Side-chain substitutions in a minibinder directed at SirA

A surface that mixes leucine, methionine and aromatic side chains with polar and charged groups poses a chemical problem: a binder must cover the nonpolar patches without stranding polar groups away from water. The site examined here was such a surface, formed mostly by helices of SirA, the sporulation inhibitor of replication protein from Bacillota. All structures and binding outcomes were computational predictions, and none was measured experimentally.

Target sequence: MKYMIYEYATGMEKLFEQYPHLKDYFDSLTLDNNYLIQLMECAYKNVDYLNDVIYSALSKRQEYHRIGHLHIFENQLTHEIIRLEVKKYAIEVESRDKNNIFFDILYHNLKSYVIINGNL

Starting minibinder, 66 residues: NEDEQLRKLVKILMKIQDPEFREMMRELGIEDMDEEELEEAFRKNPKALKIVFRALLRYFEREAQQ

Predicted complex (target, then binder):
């Protein structure tokens, strides 16, 4: 399955507390046009810092490989390949299961986030 | 089929009663617009959407720091 993770900018959780319909909007949002791209720069944090966070956590594992902003982990028992790409304002994950070694790392490093397009 | 995501956002923004946000919309000359006019304004100038949403978020950034 393929899903996206977005880390919310400072203030977004307070905004959602007062205006819950905005949370519903952002939970369902697809950013596939030019005029909505403007929301991405406001609502979400730049997540490029996560490249080094992931690398530092996994660099000594034989199952782990990094190609630029692409992070790959191969389970040696099942041969499942988990792919994670750090995009400027998003994290794209391709895996069999939502719970995986990359998500464990992200859970400890993300403060406020949403997951979109999960097949759960 | 259409820009339903923008339309939904405009409907939500029109319901926001926060005085600081309403004042910013007045200063931008868009407070008197109806939903269709505001949607068209954002379609013609997508950067205006960033300005409006940034202003809304700035208020809550202050609240989060208190």
């Amino acid at each position: 399955m393929k899903y996206m993770i977005y880390e919310y900018a400072t203030g977004m959780e307070k905004l959602f507390e007062q205006y819950p319909h905005l949370k519903d909007y952002f939970d369902s949002l697809t950013l596939d046009n030019n005029y909505l791209i403007q929301l991405m720069e406001c609502a979400y944090k730049n997540v490029d810092y996560l490249n080094d966070v992931i690398y530092s956590a996994l660099s000594k594992r034989q199952e782990y490989h990094r190609i630029g902003h692409l992070h790959i982990f191969e389970n040696q028992l099942t041969h499942e390949i988990i792919r994670l790409e750090v995009k400027k304002y998003a994290i794209e994950v391709e895996s069999r299961d939502k719970n995986n070694i990359f998500f464990d790392i992200l859970y400890h490093n993300l403060k406020s986030y949403v997951i979109i397009n999960g097949n759960l | 089929n259409e820009d339903e995501q923008l339309r939904k956002l405009v409907k939500i923004l029109m319901k926001i009663q926060d005085p600081e946000f309403r004042e910013m919309m007045r200063e931008l000359g868009i407070e008197d617009m109806d939903e269709e006019e505001l949607e068209e304004a954002f379609r013609k100038n997508p950067k205006a959407l960033k300005i409006v949403f940034r202003a809304l978020l700035r208020y809550f950034e202050r609240e989060a720091q208190q």

In the starting model, binder helix 1 lay against target Leu22, Tyr25, Leu36 and Leu39, while helix 4 ran from target Tyr35 past Cys42 and Met12 to Lys14. Each design introduced one substitution into the incumbent, meaning the best design up to that point. Substitutions always refer to binder residues.

Design 1. Taken alone, Asp32Glu was predicted to give about the same affinity as the starting sequence. Neither acid made a persistent contact with SirA from this loop position, so the extra methylene group probably had little to act on. The starting sequence remained the incumbent.

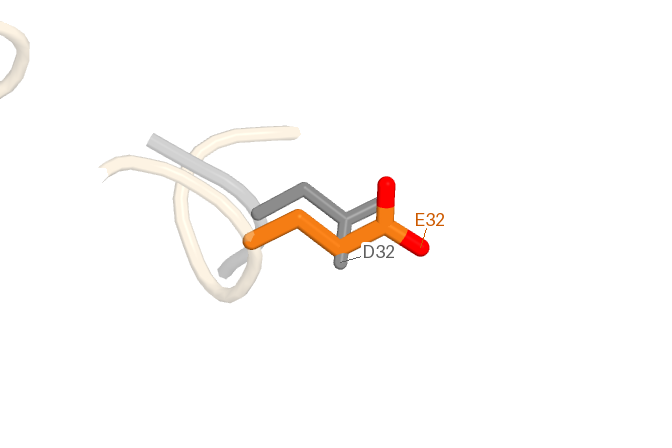
Asp32Glu, with no target residue near enough to draw; close-ups show the old side chain in gray, the new one in orange and target residues in blue. These views use one predicted model apiece and draw its polar contacts as dashes; some don't hold up in repeat predictions, and the text doesn't count them.

Design 2. The Phe60Ile variant seemed, as modelled, to bind about as strongly as the incumbent. On helix 4, phenylalanine had rested against target Gly11, Lys14, Leu15, Gln18 and Tyr19, whereas isoleucine reached only Lys14, Leu15 and Gln18. Binder Glu63 gained a hydrogen bond to target Gln18. A smaller hydrophobic group apparently covered enough of this patch, but the substitution was not kept.

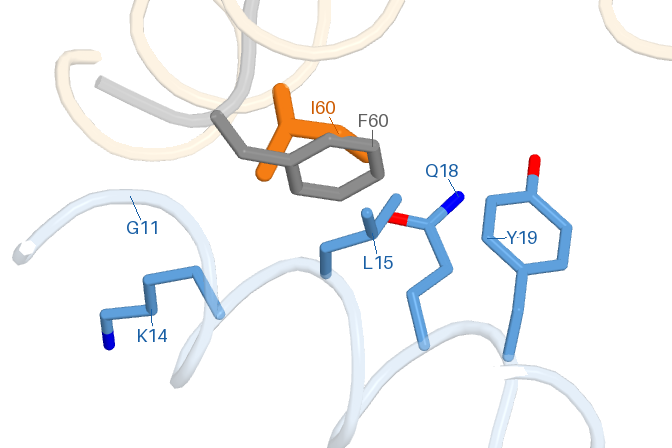
Phe60Ile with target Gly11, Lys14, Leu15, Gln18 and Tyr19.

Design 3. Ile12Leu was expected to strengthen the complex. This helix 1 residue kept its contacts with target Leu22 and Tyr25 and added His21. Leucine branches one carbon farther from the backbone than isoleucine, which may have suited both the target surface and the binder helix. Among other shifts, binder Glu2 gained a backbone hydrogen bond to target Asn33. This design became the incumbent.

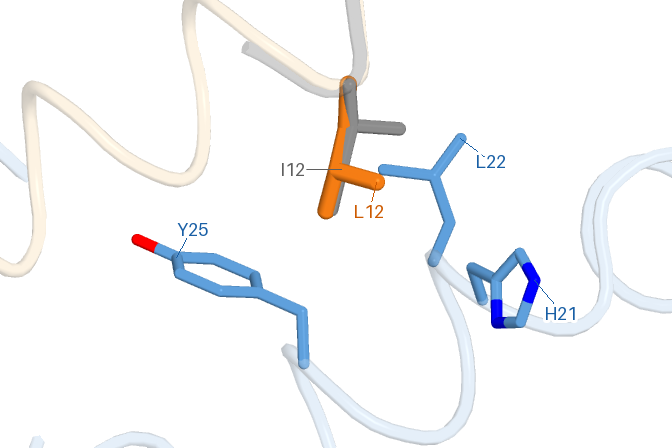
Ile12Leu beside target His21, Leu22 and Tyr25.

Design 4. On its own, Leu6Ile was predicted to loosen binding, and it was discarded. Both isomers touched target Tyr35 from helix 1, but binder Asp3 lost its hydrogen bond to that tyrosine and binder Gln5 parted from target Leu29. The altered shape may have disturbed how the start of the helix sat.

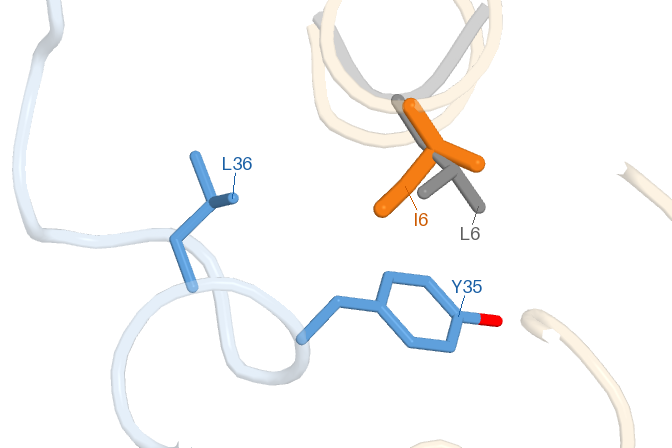
Leu6Ile with target Tyr35 and Leu36.

Design 5. The Phe60Trp variant appeared in the prediction to bind less strongly than the incumbent. The indole kept target Lys14, Leu15 and Gln18 but lost Tyr19, which also lost its hydrogen bond with binder Asp18. Isoleucine had given up Tyr19 without evident cost, so the bulk of tryptophan was the likelier cause. Phe60 was retained.

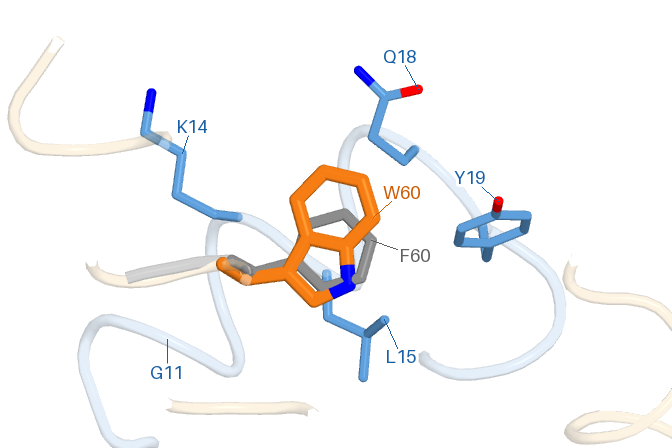
Phe60Trp among target Gly11, Lys14, Leu15, Gln18 and Tyr19.

Design 6. Glu2Asp was expected to leave the stability of the complex essentially unchanged. At the start of helix 1, aspartate preserved the backbone hydrogen bond to target Asn33 and the packing against Asn33 and Tyr35. It exchanged packing on target Asn34 for a hydrogen bond to that residue's backbone, but approached the like charge of target Asp32. These effects may have cancelled, and Glu2 stayed.

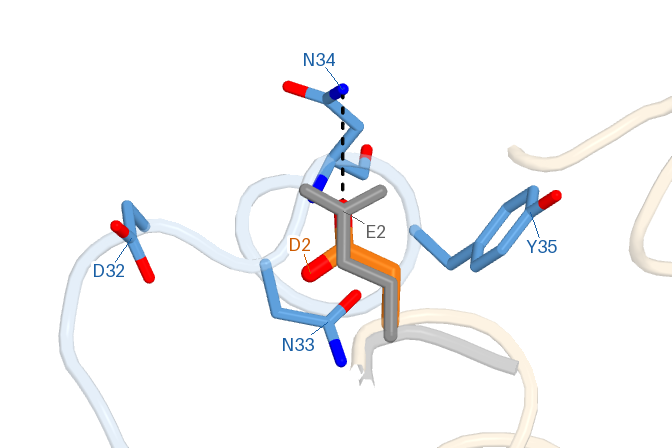
Glu2Asp near target Asp32, Asn33, Asn34 and Tyr35.

Design 7. Considered alone, Pro46Phe gave far weaker predicted binding and was dropped. Proline on helix 4 had met target Tyr35 and Gln38, and phenylalanine added Leu39. Elsewhere, binder Phe53 lost target Leu15 and gained Cys42. A large ring in place of compact, rigid proline may have shifted the helix, outweighing the added contact.

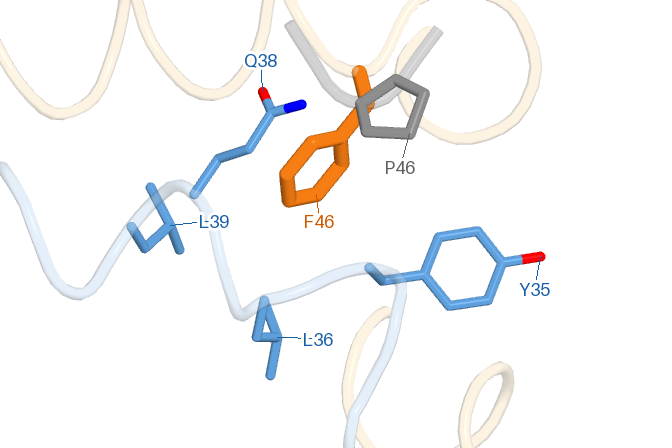
Pro46Phe with target Tyr35, Leu36, Gln38 and Leu39.

Design 8. As modelled, the Leu12Ala variant seemed to bind far less strongly than the incumbent. Alanine still reached target His21 and Leu22 but no longer Tyr25, and binder Glu2 and Asp3 lost their hydrogen bonds to target Asn33 and Tyr35, respectively. A methyl group was probably too small to cover the Tyr25 ring as leucine and isoleucine had. Leu12 was kept.

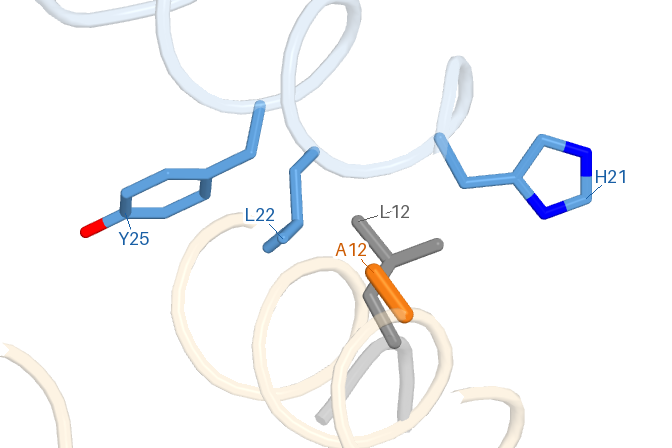
Leu12Ala beside target His21, Leu22 and Tyr25.

Design 9. Leu57Tyr was expected to weaken the complex greatly and was not adopted. From helix 4, leucine had contacted target Gly11, Met12, Leu15 and Cys42. Tyrosine kept Gly11 and Cys42 but left Met12 and Leu15 for Ala9, suggesting that its rigid, hydroxyl-tipped ring could not settle into the same nonpolar space.

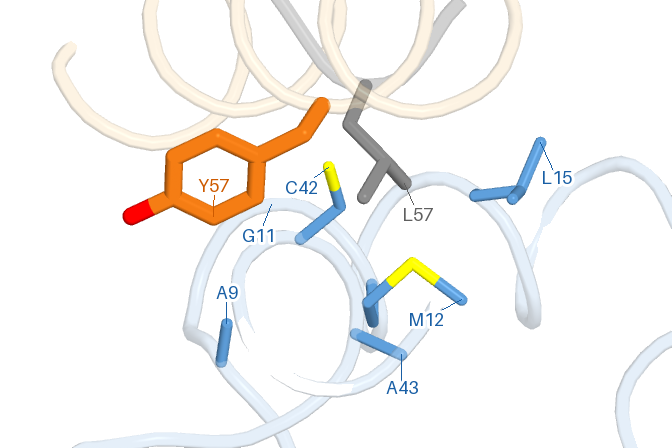
Leu57Tyr among target Ala9, Gly11, Met12, Leu15 and Cys42.

Design 10. By itself, Leu57Lys was predicted to make binding much less tight. Lysine also left target Met12 and Leu15 for Ala9, and it formed a hydrogen bond to the backbone of target Cys42. That bond presumably did not repay the cost of drawing a charge out of water into nonpolar surroundings. The incumbent stood.

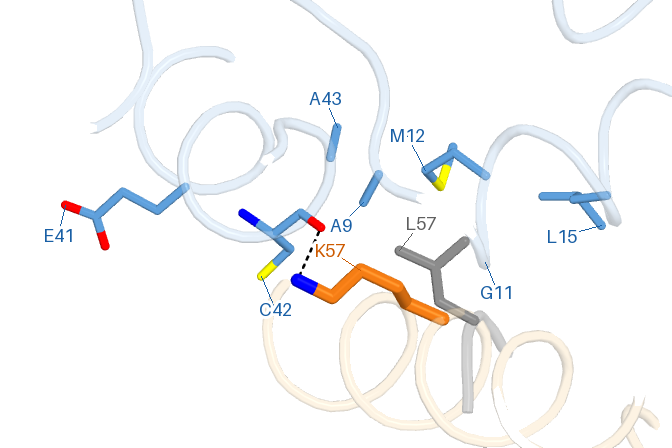
Leu57Lys with target Ala9, Gly11, Met12, Leu15 and Cys42.

Design 11. The Leu6His variant appeared to have lower computed affinity than the incumbent and was set aside. Histidine stayed against target Tyr35 and formed a hydrogen bond with it, but the tyrosine lost its hydrogen bond with binder Asp3 and its contact with binder Arg43. As with isoleucine, replacing leucine may have unsettled the neighbouring interactions.

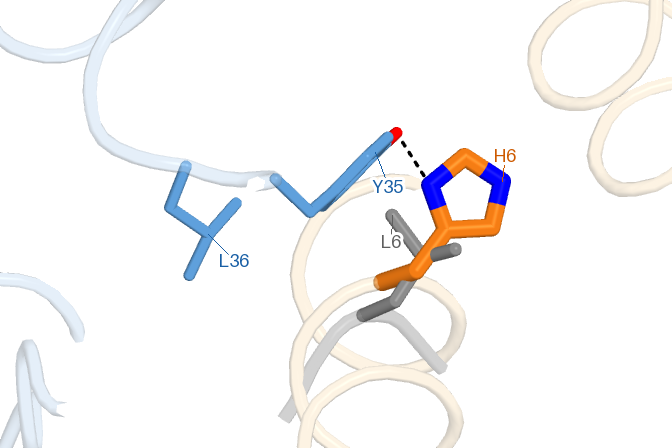
Leu6His near target Tyr35 and Leu36.

Design 12. Ala64Gln was expected to leave the complex about as stable as before. Near the end of helix 4, both residues touched only target Lys14. The longer amide side chain found no new partner, consistent with a tolerant position at the edge of the interface. Ala64 was retained.

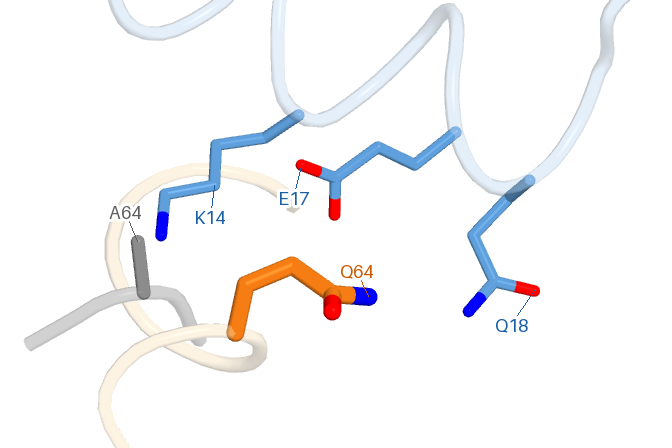
Ala64Gln with target Lys14, Glu17 and Gln18.

Design 13. Taken alone, Gln5Arg was predicted to reduce affinity. Glutamine on helix 1 had lain against target Leu29 and formed hydrogen bonds with Thr30 and Asn33. Arginine lost these, keeping only the backbone hydrogen bond to target Tyr25. A neutral amide, able both to donate and to accept, probably matched this polar rim better than a long cation. Gln5 stayed.

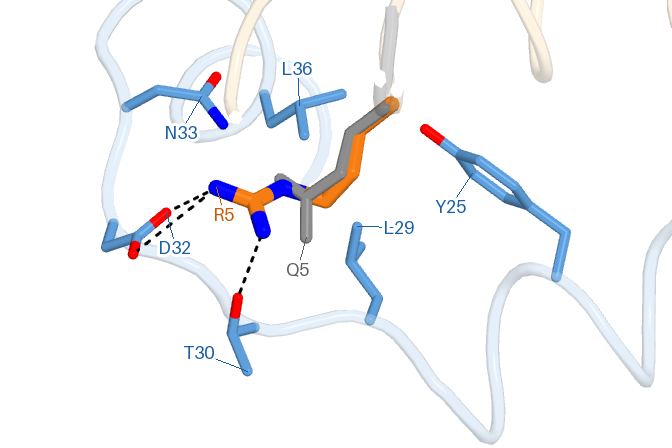
Gln5Arg among target Tyr25, Leu29, Thr30 and Asn33.

Design 14. In the prediction, the Arg43Phe variant seemed to bind far less strongly than the incumbent, and it was discarded. Both side chains leaned on target Tyr35 from helix 3, and no change appeared elsewhere in the interface. The substitution removed a positive charge, but the contacts did not explain the result.

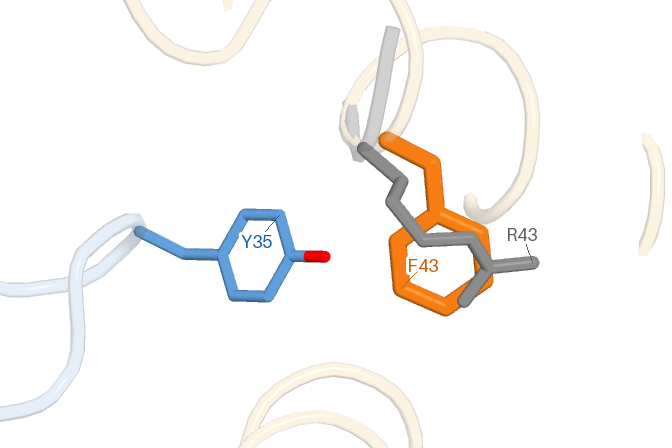
Arg43Phe beside target Tyr35.

Design 15. Leu57Met was expected to strengthen the complex. Methionine kept target Met12 and Cys42 while giving up Gly11 and Leu15. Binder Glu2, Leu9 and Ile16 gained contacts with target Leu36, Met40 and Leu22, respectively, although the hydrogen bonds from Glu2 to target Asn33 and from binder Asp3 to target Tyr35 disappeared. The flexible, unbranched thioether may have let nonpolar surfaces settle together across the interface. This design, which also carried Ile12Leu, became the incumbent.

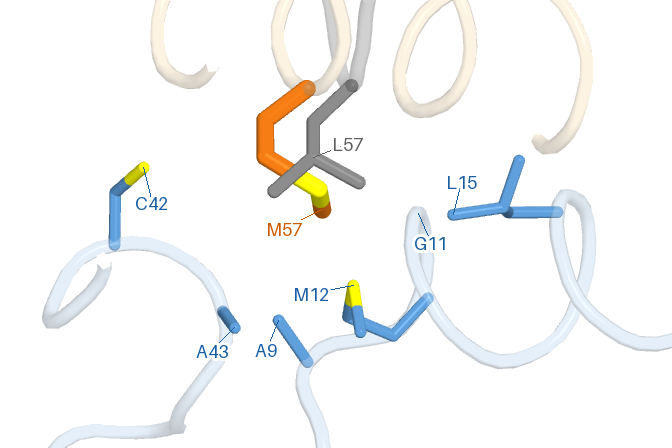
Leu57Met with target Gly11, Met12, Leu15 and Cys42.

Design 16. On its own, Phe60Gln gave much weaker predicted binding and was not kept. In the incumbent, phenylalanine covered target Gly11, Lys14, Leu15 and Tyr19, whereas glutamine met only Leu15 and Gln18. The newly gained contacts with target Leu36, Met40 and Leu22 also vanished. Since isoleucine had been tolerated in the starting sequence, polarity was a likelier cause than the missing ring.

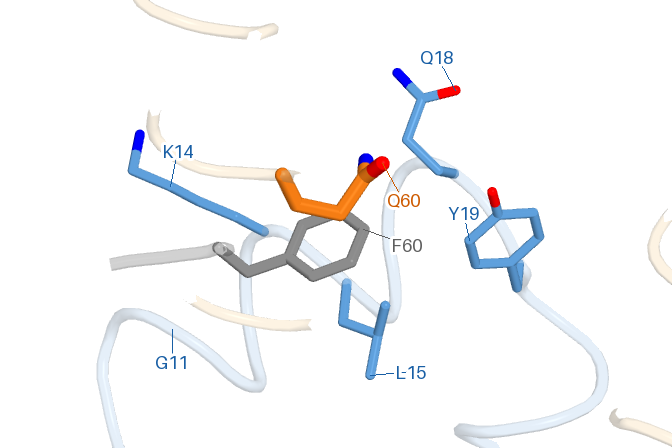
Phe60Gln among target Gly11, Lys14, Leu15, Gln18 and Tyr19.

Design 17. The Pro46Trp variant appeared, as modelled, to bind far less strongly than the incumbent. Proline had touched target Tyr35 and Leu39; tryptophan kept Tyr35 but exchanged Leu39 for Gln38. Binder Glu2, Leu9 and Ile16 again lost their added contacts. Together with Pro46Phe, this suggested a need for proline's small size or its backbone constraint, and Pro46 stayed.

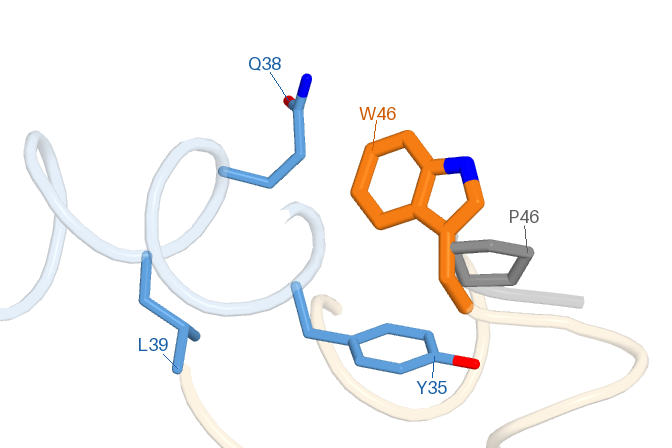
Pro46Trp near target Tyr35, Gln38 and Leu39.

Design 18. Met57Arg was expected to weaken the complex severely. Arginine retained target Met12, reached Ala9 and Gly11, and replaced packing on Cys42 with a hydrogen bond to its backbone. Binder Lys50 gained a salt bridge with target Glu41, but the added contacts of binder Glu2, Leu9 and Ile16 were lost. As with lysine, the charge probably suited this nonpolar patch poorly. Met57 was retained.

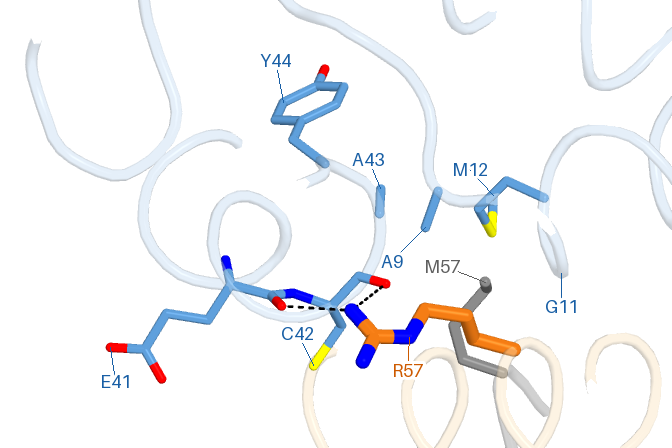
Met57Arg with target Ala9, Gly11, Met12, Glu41 and Cys42.

The best design overall was design 15, Ile12Leu/Leu57Met. It was predicted to bind far more strongly than the starting sequence, and its interface was modelled with confidence.

Final sequence: NEDEQLRKLVKLLMKIQDPEFREMMRELGIEDMDEEELEEAFRKNPKALKIVFRALMRYFEREAQQ

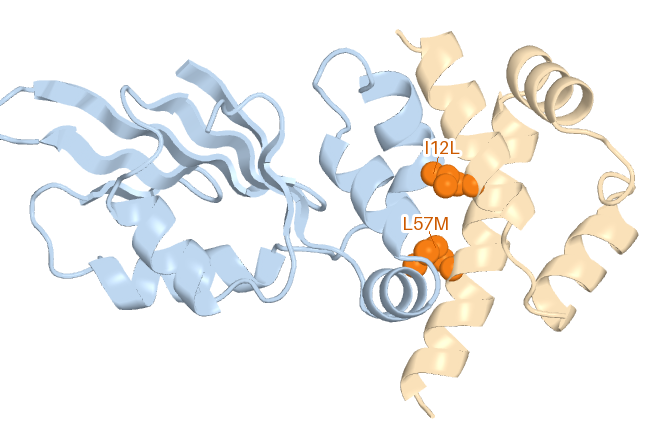
The whole final complex, with the target in pale blue, the binder in pale orange and the Ile12Leu/Leu57Met side chains as orange spheres.

The predictions favored a nonpolar binding face with closely fitted side chains. Binder position 12 did best with leucine against target His21, Leu22 and Tyr25, and position 57 with methionine against target Met12 and Cys42. Position 60 suited a moderately sized hydrophobic residue over target Lys14 and Leu15: phenylalanine or, in the starting sequence, isoleucine. Binder Leu9 and Phe53 also lay in the final interface, both touching target Met40, but were never varied. Around this face, the models preferred to keep binder Gln5, Leu6, Arg43 and Pro46, while the substitutions tried at 2, 32 and 64 made little difference.

The predictions disfavored a positive charge or tyrosine at 57, large aromatic rings at 46, truncation at 12, glutamine or tryptophan at 60, and phenylalanine at 43. New hydrogen bonds were a poor guide, since several accompanied weaker predicted binding. The computed gains came from modest changes in the shape of hydrophobic side chains that already faced SirA.